# Nanobody variants against a DUF1292 domain-containing protein

The nanobody covered a largely acidic surface on its target, a DUF1292 domain-containing protein from Paenibacillaceae. There, an exposed strand edge lay beside a helix in which aromatic side chains were interspersed with carboxylates. All structures and effects on binding described here came from computation, and none was measured.

Target sequence: MSSEDRAGTPERQSELRSRYGRQLALVSEDGSEEMYAIAAEYRLDGQVYAALQTSAMKKQDELAFFRVVPKEDGDFELDAVTDEDEWEAVAEAYDELLFSEEERS

Starting nanobody: ELQLVESGGGLVQAGGSLTVSCAASGFTFGIYFSGWSRQAPGKERELVAGIFSDGRIRYADTVKGRFTISRDNAKNTLYLQMNSLKPEDTAMYYCARAERNLDRGSVLRTYWGQGTQVTVSG

Structure prediction before any mutation:
């Protein structure tokens, strides 16, 4: 058993999808609102993350990662993952989900 | 623009071996993941092997022990050595490379090659 298998295995989640359906609106860094599709939602080491993409990003095979933070009333706040080590772990977990066919199909 | 070109596919007998390669041209900085996927007729594309930026390697269960992924950074080339080939390994094999987009680590972008066909008869 390798030590990287102990760093956490991502587990699929559906909290955002249950609340918002297949997509949600986010405010871009320039202040505009954009619609993002939820490409994946998963828990890694106790924290829920989401991989999101606009239609333009999907055409370019691009994804952005967000930390999903629950709020009172059952709503959520999404914080962009910008820390280099956290980003790598979250991107790696997304790719790990792709090796697990049963959960996607 | 980053381009990926696969080569080395072909027809091989069951139990045989084959190595496919993927040459990259354009830029290669910022690549966090390099890997191989395959798609058989009528099936969904599946990841079969990957190398992450920290050197960690993953394989799909269906190929563990038979396939070996490796990378030659000086030649900017990714390899997949396939041993003990079975008819079920017949597929178009695609290489992929993923990088952090220039928005300082907010965005993952994946590039794909056009594929090289591997056919296992027997």
């Amino acid at each position: 058993m390798s030590s990287e298998d102990r760093a956490g295995t991502p587990e699929r989640q559906s909290e955002l999808r249950s609340r918002y359906g297949r997509q949600l609106a986010l405010v871009s860094e320039d202040g505009s609102e954009e619609m993002y599709a939820i490409a994946a939602e998963y828990r890694l080491d106790g924290q829920v993350y989401a991989a999101l993409q606009t239609s333009a990003m999907k055409k370019q095979d691009e994804l952005a990662f967000f930390r999903v933070v629950p709020k009172e009333d059952g709503d959520f706040e999404l914080d962009a993952v910008t820390d280099e080590d956290e980003w790598e772990a979250v991107a790696e977990a997304y790719d790990e989900l792709l090796f697990s066919e049963e959960e996607r199909s | 623009e980053l381009q990926l070109v696969e080569s080395g596919g072909g027809l091989v007998q069951a139990g045989g071996s084959l190595t496919v390669s993927c040459a990259a041209s354009g830029f290669t900085f910022g690549i966090y993941f390099s890997g191989w996927s395959r798609q058989a007729p009528g099936k969904e594309r599946e990841l079969v092997a990957g190398i992450f930026s920290d050197g960690r390697i993953r394989y799909a269960d269906t190929v563990k022990g038979r396939f070996t992924i490796s990378r030659d950074n000086a030649k900017n080339t990714l390899y997949l050595q396939m041993n003990s080939l079975k008819p079920e390994d017949t597929a178009m094999y695609y290489c992929a490379r993923a990088e952090r987009n220039l928005d300082r680590g907010s965005v993952l972008r994946t590039y794909w090659g056009q594929g090289t066909q591997v056919t296992v008869s027997g």

Numbering is sequential along each chain and follows no antibody scheme. At the start, the binder's CDR3 paired with the target backbone at Asp61 and Leu63, while CDR1, CDR2 and framework Leu47 met the target helix between Trp87 and Phe99. Each candidate was made by changing the best binder so far, called the template.

## 1. Arg109 to Lys

Changing Arg109 to Lys in CDR3 left predicted stability about the same, and the template was kept. Lysine still hydrogen-bonded to the backbone of target Gln60 and lay against Glu62. The salt bridge to that glutamate disappeared, which suggested it had contributed little.

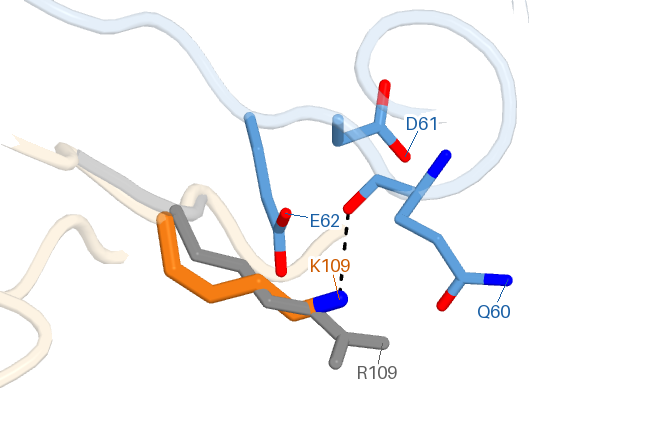
Arg109 to Lys near target Gln60, Asp61 and Glu62, with the old side chain gray, the new one orange and target residues blue. Dashes in these pictures mark polar contacts in a single prediction; a bond that most other predictions lack is treated as absent in the text.

## 2. Ser106 to Ala and Arg109 to Glu

Ser106 to Ala with Arg109 to Glu, both in CDR3, was predicted to destabilize the complex severely. No reliable pose emerged. Glutamate may have been repelled by target Asp61 and Glu62, but its effect could not be separated from removing the serine hydroxyl near target Phe65.

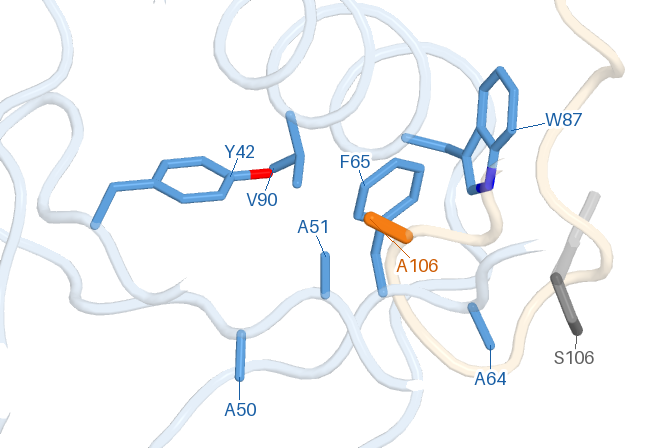
Ser106 to Ala, laid onto the template's pose, near target Ala64, Phe65 and Trp87.

## 3. Arg56 to Lys and Leu108 to Pro

Combining Arg56 to Lys in CDR2 with Leu108 to Pro in CDR3 greatly destabilized the modelled complex, leaving the binder's placement uncertain. Arg56 had formed salt bridges with target Glu92 and Glu96, and Leu108 had paired with the backbone of target Leu63. Proline lacks an amide hydrogen and plausibly disrupted that pairing, though the shorter lysine may also have mattered.

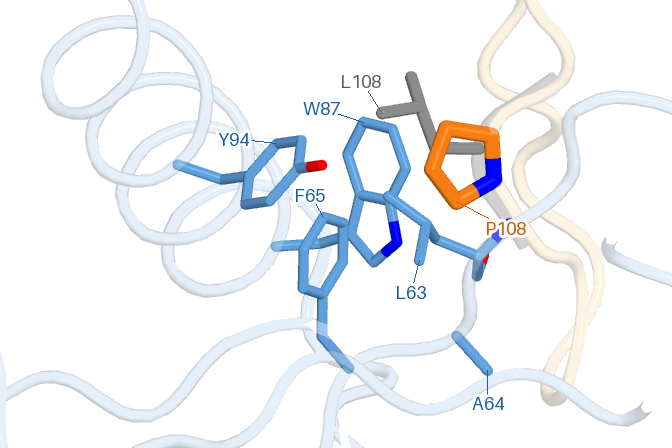
Leu108 to Pro, laid onto the template's pose, near target Leu63, Phe65 and Trp87.

## 4. Gly105 to Pro

Gly105 to Pro in CDR3 was predicted to stabilize the complex greatly, and this candidate became the template. Glycine had only grazed the target, whereas proline rested on target Thr82 and made a backbone hydrogen bond to Trp87. Its ring probably held the loop in a shape suited to the site. Binder Val107 and Tyr32 also gained packing, while Arg109 lost its salt bridge.

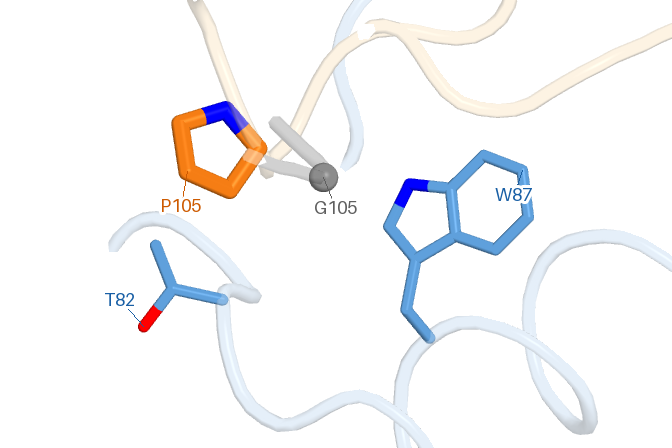
Gly105 to Pro beside target Thr82 and Trp87.

## 5. Arg58 to Tyr and Thr110 to Asn

Arg58 to Tyr in CDR2 and Thr110 to Asn in CDR3 together brought a large predicted destabilization. In the template, Arg58 had formed a salt bridge with target Glu96 and leaned on Phe99, while Thr110 paired with the backbone of target Asp61. Without a trustworthy pose, the loss could not be traced to either change.

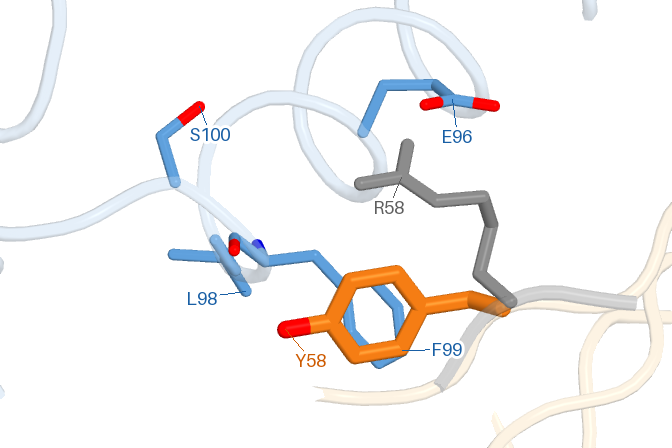
Arg58 to Tyr, laid onto the template's pose, near target Glu96, Leu98 and Phe99.

## 6. Phe52 to Asn and Arg100 to Tyr

The candidate with Phe52 to Asn in CDR2 and Arg100 to Tyr in CDR3 was predicted to destabilize the complex sharply, and it could not be placed with confidence. Phe52 had covered target Glu92, Asp95, Glu96 and Phe99. Arg100 had lain along target Glu84 and Trp87 and hydrogen-bonded to the Thr82 backbone. The pair may therefore have loosened contacts at both ends of the helix.

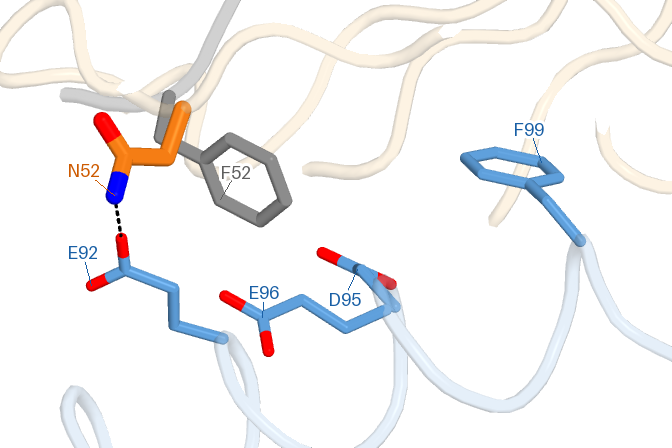
Phe52 to Asn near target Glu92, Asp95, Glu96 and Phe99.

## 7. Arg109 to Asn

Arg109 to Asn was predicted to destabilize the complex. Where arginine had rested on target Glu62, asparagine hardly reached it. The binder shifted, and its Val107 lost contact with target Met57, so the cost may have come from that rearrangement more than from the missing arginine.

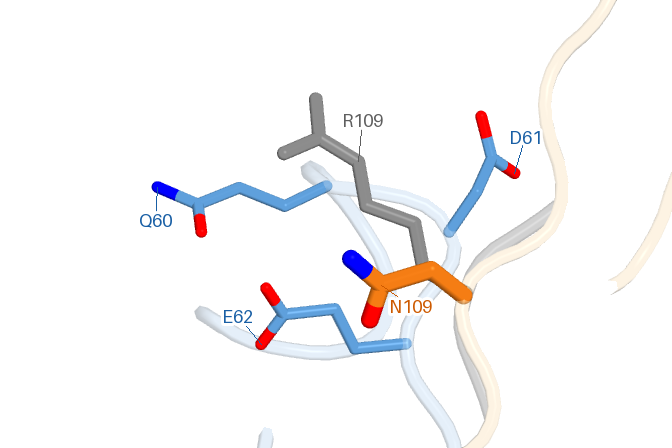
Arg109 to Asn beside target Gln60, Asp61 and Glu62.

## 8. Ser53 to Lys and Ala98 to Lys

Together, Ser53 to Lys in CDR2 and Ala98 to Lys in CDR3 stabilized the modelled complex, and both entered the template. Neither original residue had engaged the target much. Lys53 now formed a salt bridge with target Glu88, and Lys98 did so with target Asp95, which lost its contacts with binder Tyr32. Added positive charge apparently suited the acidic helix, although each lysine's share was unknown.

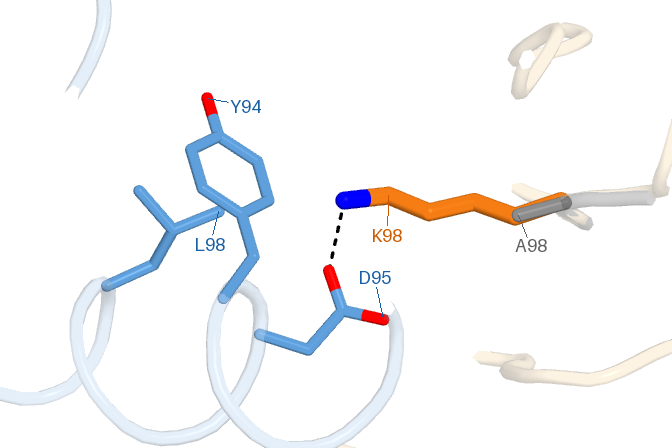
Ala98 to Lys near target Tyr94, Asp95 and Leu98.

## 9. Arg100 to Trp

For Arg100 to Trp, the prediction was a strongly destabilized complex. Tryptophan kept contact with target Trp87 but gave up the packing on Glu84 and the hydrogen bond to the Thr82 backbone. A rigid, neutral ring evidently could not replace arginine's reach and charged, hydrogen-bonding tip.

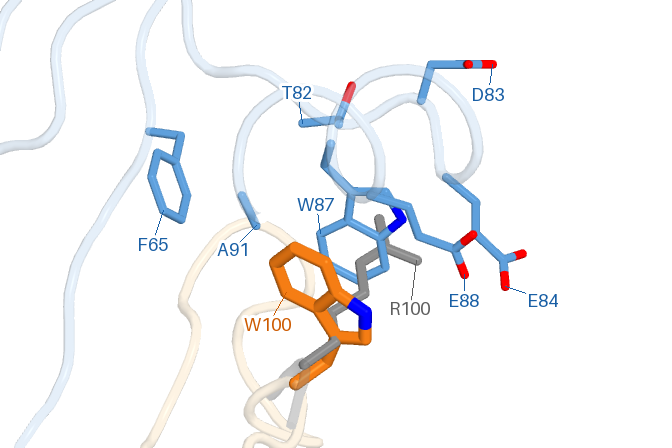
Arg100 to Trp near target Thr82, Glu84, Trp87 and Glu88.

## 10. Ile57 to Thr and Leu108 to Ala

Ile57 to Thr in CDR2 with Leu108 to Ala in CDR3 was predicted to stabilize the complex, and both were carried forward. Alanine preserved the backbone pairing with target Leu63 and the packing on Phe65 and Trp87. Binder position 57 had no lasting target contact before or after. The contacts did not explain the gain.

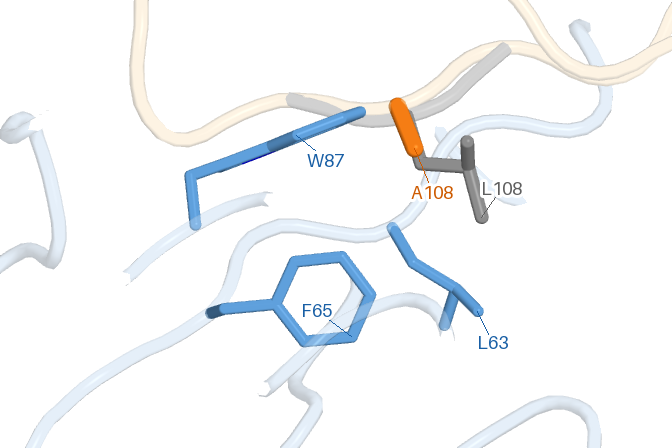
Leu108 to Ala beside target Leu63, Phe65 and Trp87.

## 11. Phe33 to Leu and Arg109 to Lys

Phe33 to Leu in CDR1, paired with Arg109 to Lys, made little difference to predicted stability and was not adopted. Leucine stayed against target Asp95 but no longer reached Phe99, while lysine reproduced arginine's contacts with target Gln60 and Glu62. Repacking elsewhere, including binder Lys98 against target Asp95, may have offset the loss.

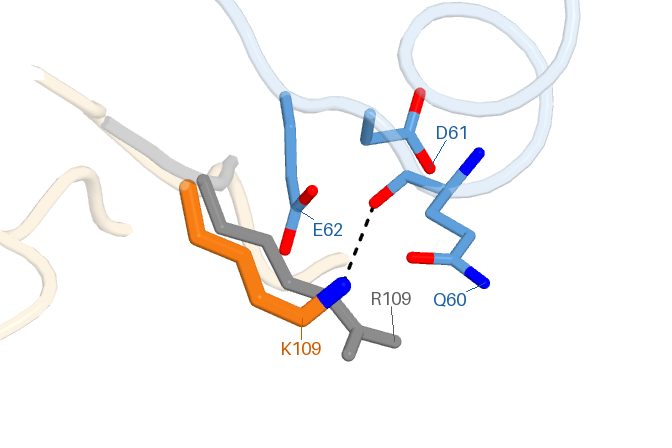
Arg109 to Lys with target Gln60, Asp61 and Glu62.

## 12. Phe33 to Leu and Arg56 to Ile

When Phe33 to Leu came with Arg56 to Ile, the modelled complex was destabilized. Leucine again lost target Phe99, and isoleucine offered no steady contact in place of the salt bridges to target Glu92 and Glu96. Since Leu33 had been tolerated in the previous candidate, those bridges were the likelier cause.

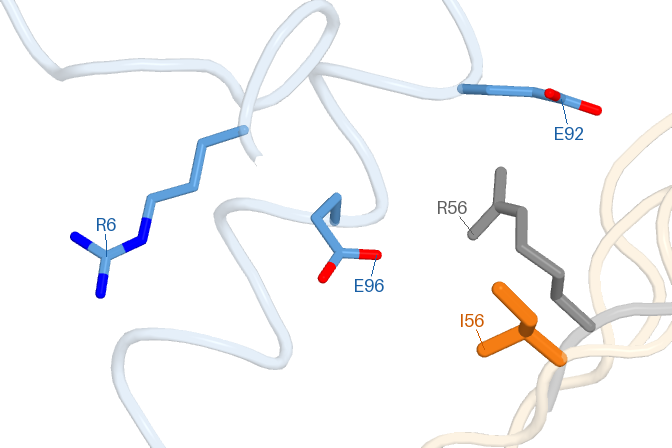
Arg56 to Ile near target Arg6, Glu92 and Glu96.

## 13. Arg100 to Tyr and Ser106 to Ile

The CDR3 changes Arg100 to Tyr and Ser106 to Ile were predicted to destabilize the complex. Tyrosine hydrogen-bonded to target Glu84 and Glu88 but lost the bond to Thr82. Isoleucine lacked the backbone hydrogen bonds that Ser106 had made to target Phe65 and Trp87, and binder Pro105 lost its hold too. This disturbance of the loop, whichever change caused it, seemed to outweigh the new bonds.

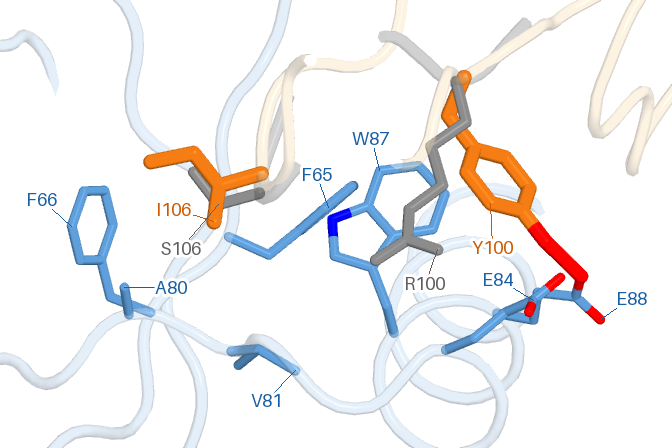
Ser106 to Ile and Arg100 to Tyr near target Phe65, Glu84, Trp87 and Glu88.

## 14. Tyr59 to Met and Thr110 to Leu

With Tyr59 to Met in CDR2 and Thr110 to Leu in CDR3, predicted stability was essentially unchanged, so the template stood. Methionine, like tyrosine, only brushed target Phe99. Leucine kept the hydrogen bond to target Asp61, a backbone interaction that presumably did not need threonine's side chain.

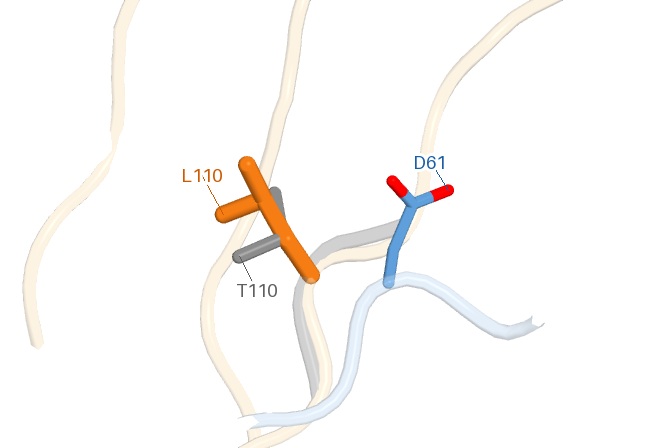
Thr110 to Leu beside target Asp61.

## 15. Phe33 to Tyr and Arg109 to Gly

Phe33 to Tyr with Arg109 to Gly was predicted to be roughly neutral, and neither change was kept. Tyrosine covered target Asp95 and Phe99 as phenylalanine had. Glycine gave up the bond to target Gln60 and the packing on Glu62. A long side chain thus appeared dispensable here, so shortness alone was unlikely to explain the earlier asparagine result.

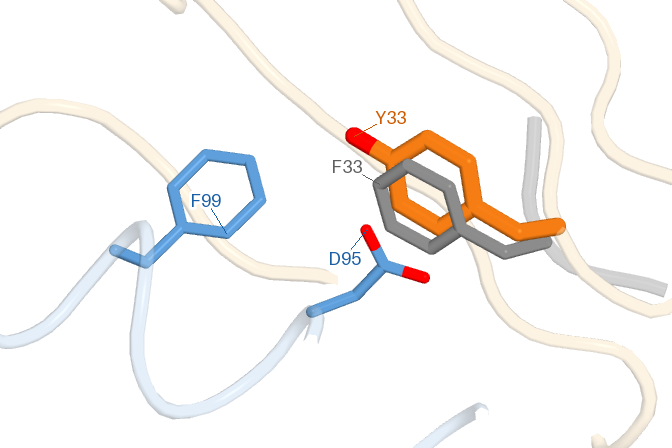
Phe33 to Tyr beside target Asp95 and Phe99.

## 16. Arg58 to Ile

Arg58 to Ile neither stabilized nor destabilized the modelled complex appreciably, and the template remained. Isoleucine lay against target Glu96 and Phe99 without a salt bridge, and binder Arg56 lost its bridge to target Glu92. Nonpolar packing and the removal of a positive charge near target Arg6 may have compensated.

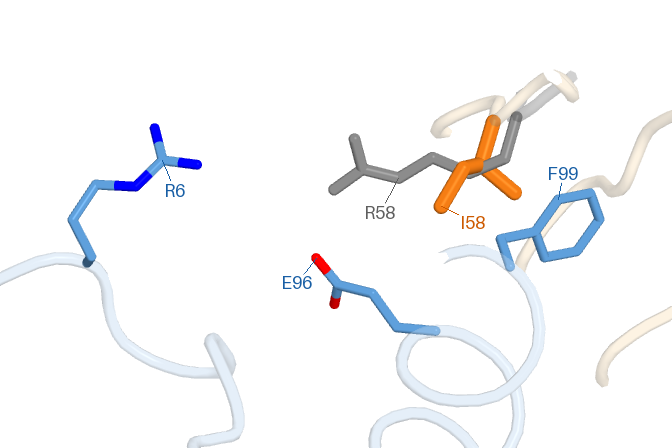
Arg58 to Ile near target Arg6, Glu96 and Phe99.

## 17. Pro105 to Gly and Ala108 to Glu

Changing Pro105 to Gly and Ala108 to Glu was predicted to destabilize the complex, and the pair was dropped. Glycine lost the contact with target Thr82 and the hydrogen bond to Trp87. Glutamate still paired with the backbone of target Leu63 but came away from Trp87. Losing proline probably contributed, given its earlier effect alone, while glutamate's part was unresolved.

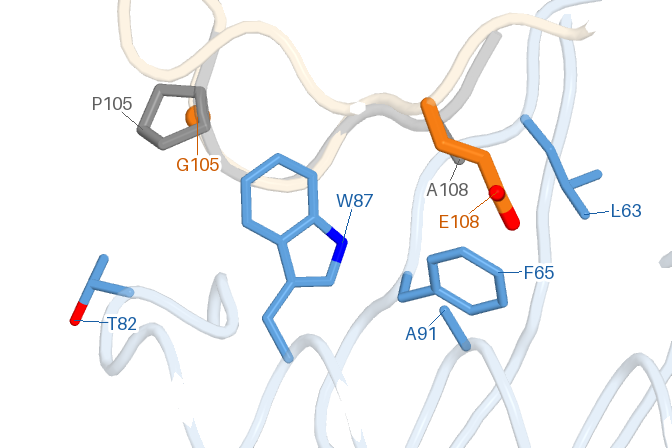
Ala108 to Glu and Pro105 to Gly near target Leu63, Phe65, Thr82 and Trp87.

## The best design and what the predictions favored

Candidate 10 was best overall, carrying Ser53 to Lys, Ile57 to Thr, Ala98 to Lys, Gly105 to Pro and Leu108 to Ala. Its interface was modelled with confidence, and its complex was predicted to be far more stable than the starting one.

Final nanobody: ELQLVESGGGLVQAGGSLTVSCAASGFTFGIYFSGWSRQAPGKERELVAGIFKDGRTRYADTVKGRFTISRDNAKNTLYLQMNSLKPEDTAMYYCARKERNLDRPSVARTYWGQGTQVTVSG

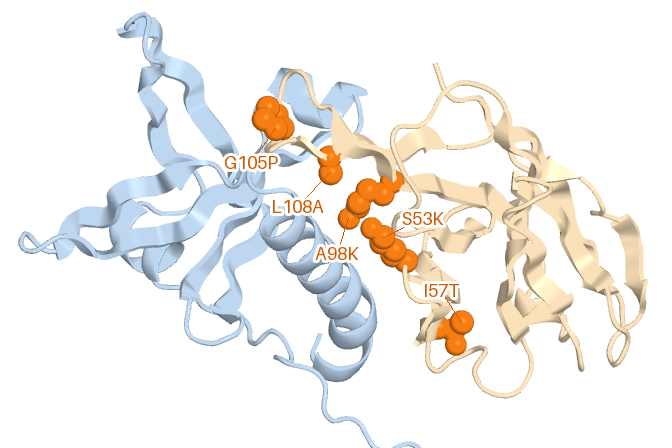
The whole final complex, with the target pale blue, the binder pale orange and side chains that differ from the start as orange spheres.

Along the target's strand edge and Trp87, the predictions favored a CDR3 held by backbone hydrogen bonds from binder positions 105, 106, 108 and 110. Proline at 105 and arginine at 100 had the clearest support from single changes. Alanine sufficed at 108, and Ser106 was replaced only in pairs that fared worse.

Facing the acidic helix, they favored positive charge at binder Arg56 and the Lys53 and Lys98 pair, with nonpolar cover from Phe33, Leu47 and Phe52. Binder positions 33, 58, 59, 109 and 110 accepted some substitutions without predicted gain.

The predictions argued against tryptophan at binder position 100 and asparagine at 109. On the weaker evidence of paired changes, they also disfavored proline at 108, glutamate at 109, a small polar residue at 52 and loss of the charge at 56.